User: The target is a bacterial hypoxanthine phosphoribosyltransferase: MPEFIPFLEKNDIDKMVATVAQKISADYQDSEPVLIGVLKGAFIFISDLVRHLTIPVQLDFLCAASYGSGTASSGEIRLTKDVETDIRDKDVLVIEDIIDTGLTLDYIINHLKAFAPKTIKVCTLLDKRERRVSDIEVDYACYEVEKGFLVGYGLDYAENYRNLPEIYHLKL

The starting design is a 79-residue minibinder: GLEEVAEEAIRQGRKIYPDGELIKVKAKLAEEDRVVLVLVKFKVNGKPRLVYYRQEAKVENGELKLLSELEFKYIVELN

The two are predicted to dock like this:
Amino acid sequence: MPEFIPFLEKNDIDKMVATVAQKISADYQDSEPVLIGVLKGAFIFISDLVRHLTIPVQLDFLCAASYGSGTASSGEIRLTKDVETDIRDKDVLVIEDIIDTGLTLDYIINHLKAFAPKTIKVCTLLDKRERRVSDIEVDYACYEVEKGFLVGYGLDYAENYRNLPEIYHLKL
Amino acid sequence: GLEEVAEEAIRQGRKIYPDGELIKVKAKLAEEDRVVLVLVKFKVNGKPRLVYYRQEAKVENGELKLLSELEFKYIVELN
């Protein structure tokens, strides 16, 4: 039976999101950036983030999944939903719930570069560096997490617990 | 230690990409020093290919002790 240990409360999350939104609003005050949420995990974070921003933005989403678990040809990351917004010459901000290894973001950023955006930066709710193997730069992070398995506020375990309003460490 | 794990990951990655040019490798301890995570980057026909591996380990008396074989996890193909 999994155990849920409280980690970040709803009010703490709201304050962190508001703080990062203020930084983003200041940094992009002369731009109309395109924010791209990485589904499914970031859906709550980006929803709250955009409502704290004080600048005009465009919003889009993409979804990446690992294909073909089990064989040597399996384990490739691919998009199941791509962006629809024209991002040529735009400032792009990719929005994630958590960055762990960074490999999904490596793929996403490389993919988005083919559309010739002006810039691409990364914003995450949780920056978890223990397992980081990618050279990805995280431009905005609401909270730095050392370790642990986290659920709630969009974060899942086997597609469960995304709808919890707070974040918990999950112990199995 | 970590250099030996990285060298083995490169050797295995070359079986996947025999003609690949090695660009970089990164190996690190994680999960309270219980695993080594390895990323190997090759260039294949001008395109980057990232191969990700994992190996169980522990640190005893300042030495890295490997507890499993190097496990392939997945590949990231970049344009």

Where do they meet?

Advisor: The binder's fifth strand runs along target G75 to I77 and reaches the helix bearing L103, Y107 and N110. Its first three strands and a loop meet the target's highly charged stretch from R129 to D135. All structures and binding effects here are computed predictions, not measurements.

User: Call the best design so far the parent. True or false: the V76M variant would outperform it.

Advisor: False, it is predicted to underperform. Binder V76 rests against target I77 and Y107, and with methionine no reliable binding arrangement emerges. A compact, strand-favoring side chain may fit better here.

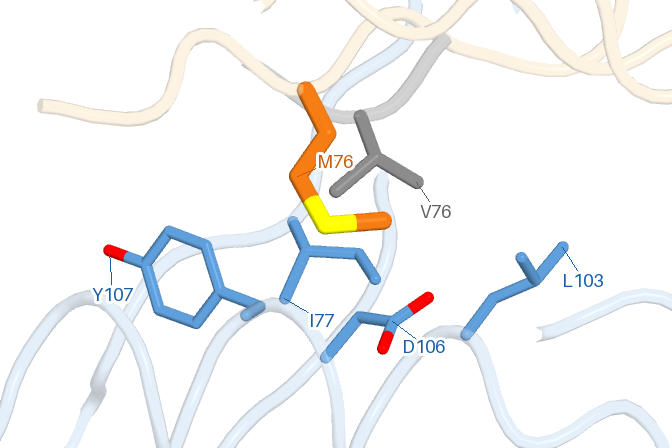
V76M is shown with the old side chain in gray, the new one in orange, and target I77, L103, D106 and Y107 in blue. Only one of the repeated predictions is pictured each time, with dashes for its possible hydrogen bonds; the discussion ignores those that don't recur across predictions.

User: Does E31T tend to improve or spoil binding?

Advisor: It tends to spoil it in the predictions. This binder loop position keeps its backbone hydrogen bond to target E130, but its salt bridge to R131 becomes a hydrogen bond. Losing the negative charge is the likely cost.

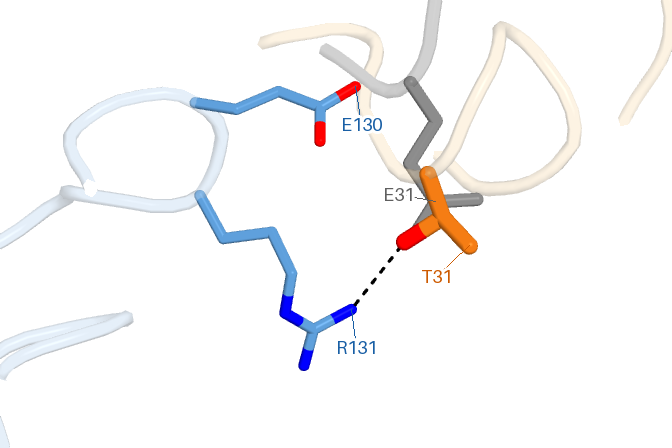
E31T is shown beside target E130 and R131.

User: What is the expected effect of L78I?

Advisor: It is expected to diminish binding sharply. Binder L78 lies against target N110 at the end of the fifth strand, and the variant cannot be placed with confidence. Isoleucine branches closer to the backbone, which may fit poorly, though the contacts do not explain so large a loss.

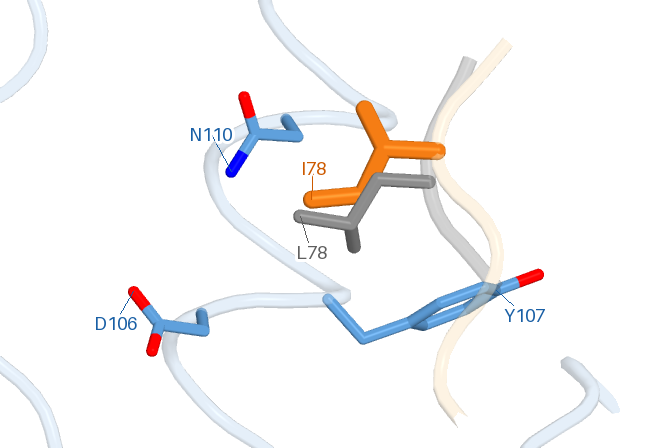
L78I is shown with target D106, Y107 and N110.

User: Is the V76W variant a stronger or weaker binder than the parent?

Advisor: Weaker, as modelled. Valine's fit against target I77 and Y107 gives way to an uncertain complex. Tryptophan, like methionine, may be too large for the spot.

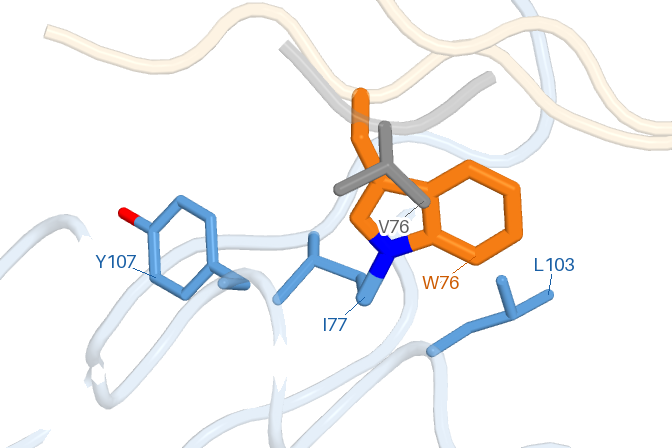
V76W is shown near target I77, L103 and Y107.

User: Compare the L39A and V76L variant with the parent: which binds more tightly?

Advisor: The parent is predicted to. Its L39, on the second strand, touches target L103 and V133, while its V76 meets I77 and Y107. The variant has no dependable placement. Alanine may remove useful nonpolar surface and leucine may crowd its neighbors, but the effects cannot be separated.

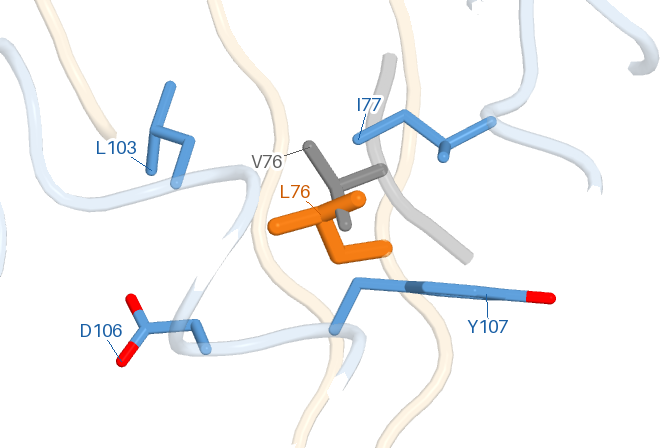
V76L is shown among target I77, L103, D106 and Y107.

User: Does A30Y with E32N improve binding?

Advisor: No, predicted binding declines steeply. Binder A30 sits against target E130 and R131, while binder E32 touches K147 and hydrogen-bonds to E130 through its backbone. How the variant would dock is unclear. Added bulk, lost charge or both could be responsible.

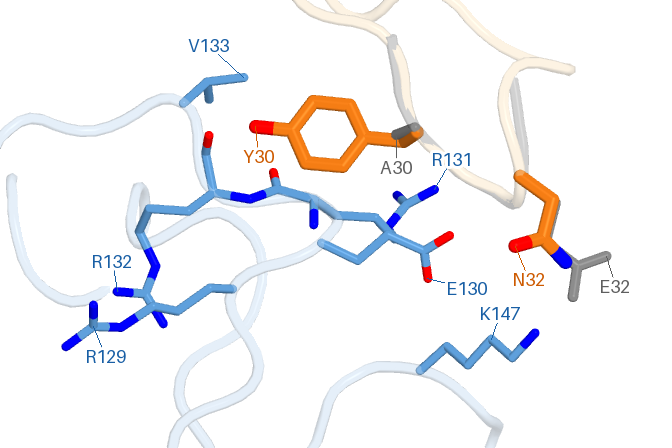
A30Y and E32N are overlaid on the parent's pose, with target R129 to V133 and K147.

User: True or false: I75Y with L78N would outperform the parent.

Advisor: False, it is expected to underperform. Binder I75 pairs backbone to backbone with target G75, and binder L78 contacts N110. Neither new residue can be positioned reliably. Asparagine favors strands less than leucine does, but the tyrosine could also be at fault.

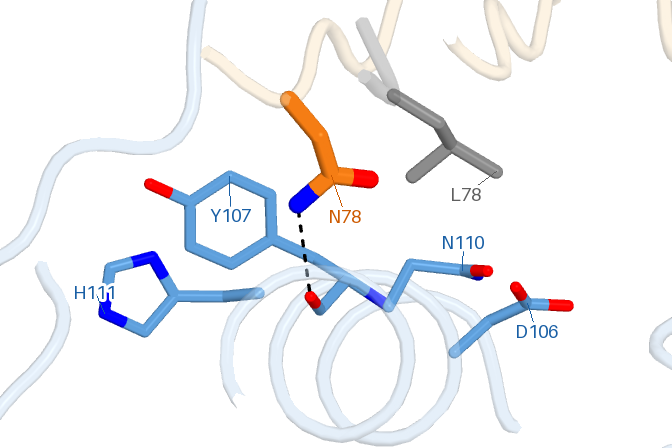
L78N is shown with target D106, Y107, N110 and H111.

User: Does L50Y tend to improve or spoil binding?

Advisor: It is predicted to spoil it badly. Binder L50, on the third strand, only grazes target L103 and D106, yet tyrosine leaves no convincing complex. The ring may lack room, though such light contact offers little explanation.

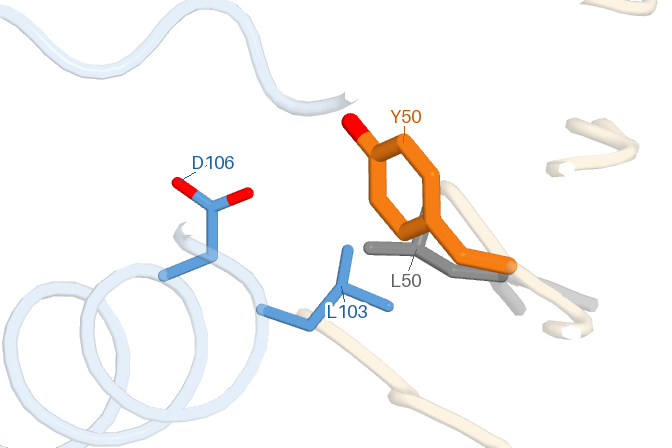
L50Y is shown next to target L103 and D106.

User: What is the expected effect of K28N with Y52R?

Advisor: A large drop in binding is expected. Binder K28 hydrogen-bonds to the backbone of target R129 and R132 and touches V133. Binder Y52 lies against target T101, L103 and V133 and hydrogen-bonds to R131. The variant's placement is unresolved. Asparagine may be too short, and arginine would bring positive charge near target R131, but neither mutation is tested alone.

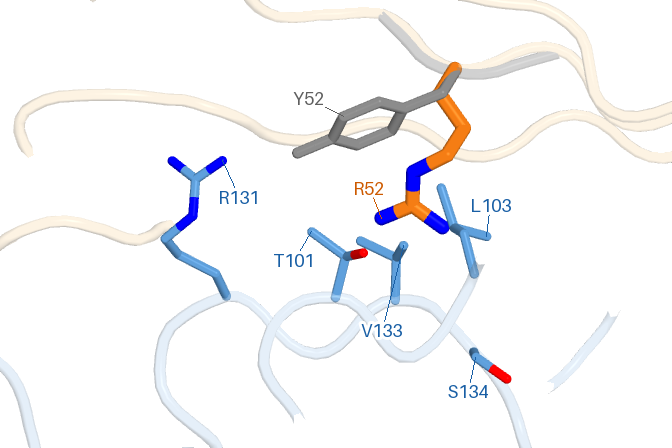
Y52R is overlaid on the parent's pose, with target T101, L103, R131, V133 and S134.

User: Is the E31D variant stronger or weaker than the parent?

Advisor: Stronger in the prediction, so it replaces the starting design as parent. Aspartate keeps the backbone hydrogen bond to target E130 and the salt bridge to R131. The shorter acid may suit the loop, but the contacts do not explain the gain: its charge now lies near target E130, and binder K28 loses its bond to target R129, while binder A30 and Y52 lose contact with target R131.

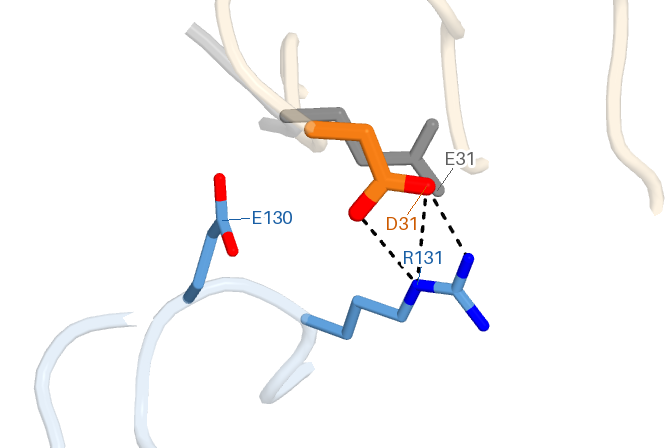
E31D is shown beside target E130 and R131.

User: Which binds more tightly, the E77K variant or the parent?

Advisor: The variant, by a wide predicted margin, and it becomes the parent. Binder E77, on the fifth strand, places a negative charge close to target E76. Lysine instead lies against that glutamate and forms a salt bridge, plausibly turning repulsion into attraction.

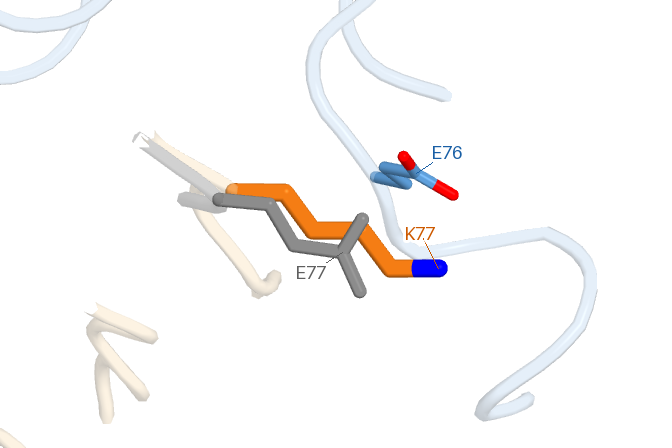
E77K is shown with target E76.

User: Does Y74F improve binding?

Advisor: No, computed binding is on a par, so the parent stays. Without its hydroxyl, the binder's ring still touches target I77 and L103 but no longer S66 or G75. This suggests the nonpolar contacts are the ones that matter.

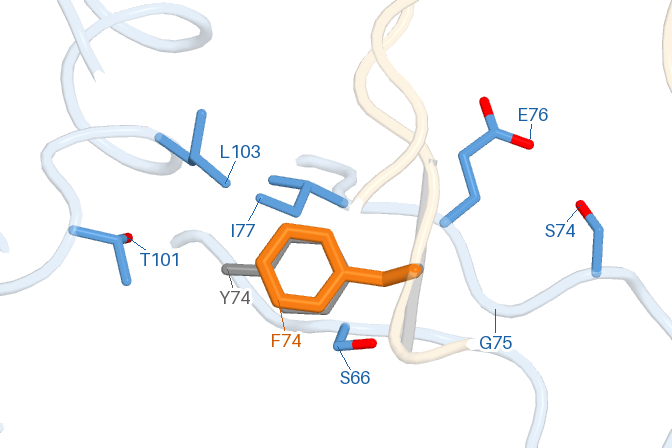
Y74F is shown with target S66, S74 to I77, T101 and L103.

User: True or false: D31E with F72L would outperform the parent.

Advisor: False, it is predicted to underperform. Binder E31 keeps the salt bridge to target R131, but binder positions 30 to 32 lose their hold on target E130. Binder F72 touches target G70, A72 and G75, whereas leucine meets only S74. Undoing E31D probably hurts, though the lost ring may contribute too.

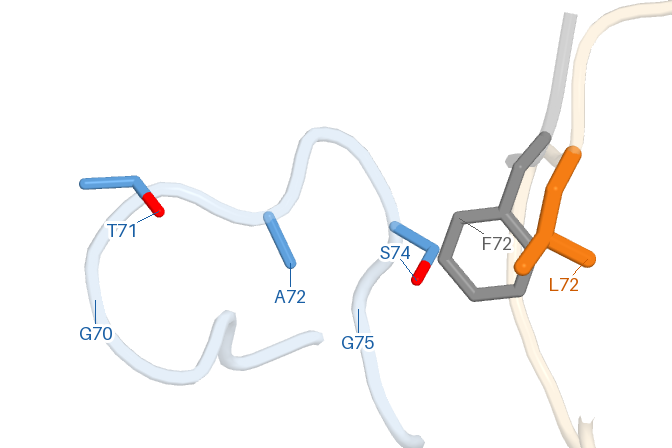
F72L is shown with target G70, T71, A72, S74 and G75.

User: Does R54E with Y74F tend to improve or spoil binding?

Advisor: It tends to improve modelled binding, and both mutations carry forward. Binder R54, on the third strand, has no consistent target contact in the parent, whereas glutamate forms a salt bridge to target R131. Binder D33 gains bridges to target K128 and R131, while binder D31 loses its bridge and its charge moves away from target E130. Binder F74 again keeps only the I77 and L103 contacts. Since Y74F alone ties, R54E probably drives the gain.

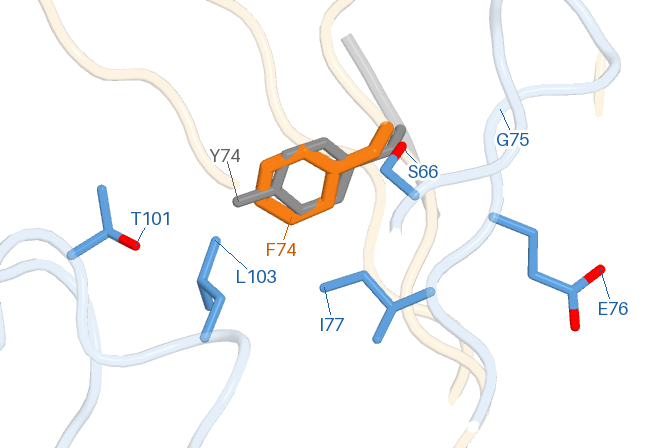
Y74F is shown with target S66, G75 to I77, T101 and L103.

User: What is the expected effect of Y52I with I75L?

Advisor: It is expected to diminish binding, so neither mutation is kept. Binder I52 still touches target L103 but loses T101. Binder L75 preserves the backbone pairing with target G75 and I77 and adds contact with E76. Elsewhere in the binder, D33 loses its salt bridges, L39 leaves target L103, and D31 again bridges to target R131, close to E130. Losing the aromatic ring may loosen the interface, but either mutation could be responsible.

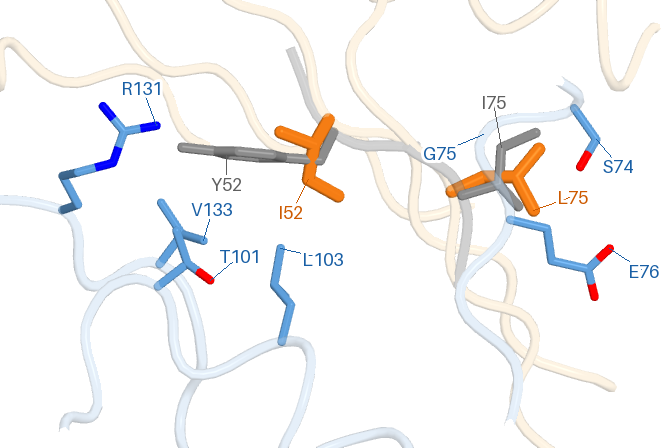
I75L and Y52I are shown with target S74 to E76, T101, L103, R131 and V133.

User: Which design comes out best overall?

Advisor: The one with E31D, R54E, Y74F and E77K, predicted to bind far better than the start, with a confidently modelled interface: GLEEVAEEAIRQGRKIYPDGELIKVKAKLADEDRVVLVLVKFKVNGKPRLVYYEQEAKVENGELKLLSELEFKFIVKLN

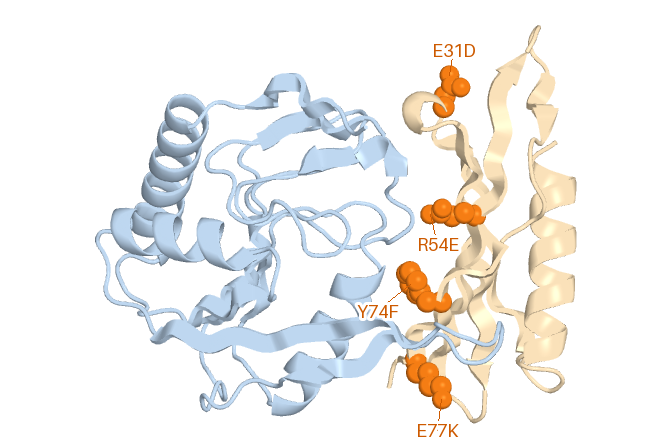
The final complex has the target in pale blue, the binder in pale orange, and side chains that differ from the start as orange spheres.

User: What does this target want from a binder?

Advisor: The predictions favor matched charges: lysine at binder position 77 facing target E76, and acids at 31 to 33 and 54 around the target's K128, R131 and K147, with aspartate preferred at 31. Binder K24 pairs with target D135, and binder K28 reaches the target backbone at R129, E130 and R132.

They also favor backbone pairing between binder I75 and target G75 and I77, with close packing around it. On the binder, that means valine at 76, leucine at 39, 50 and 78, and aromatic rings at 52, 72 and 74, where the last can be tyrosine or phenylalanine. Support for 39, 52 and 72 comes only from contacts and paired mutations.

The predictions argue against larger residues at binder position 76, isoleucine at 78, tyrosine at 50, threonine at 31, and an acid facing target E76.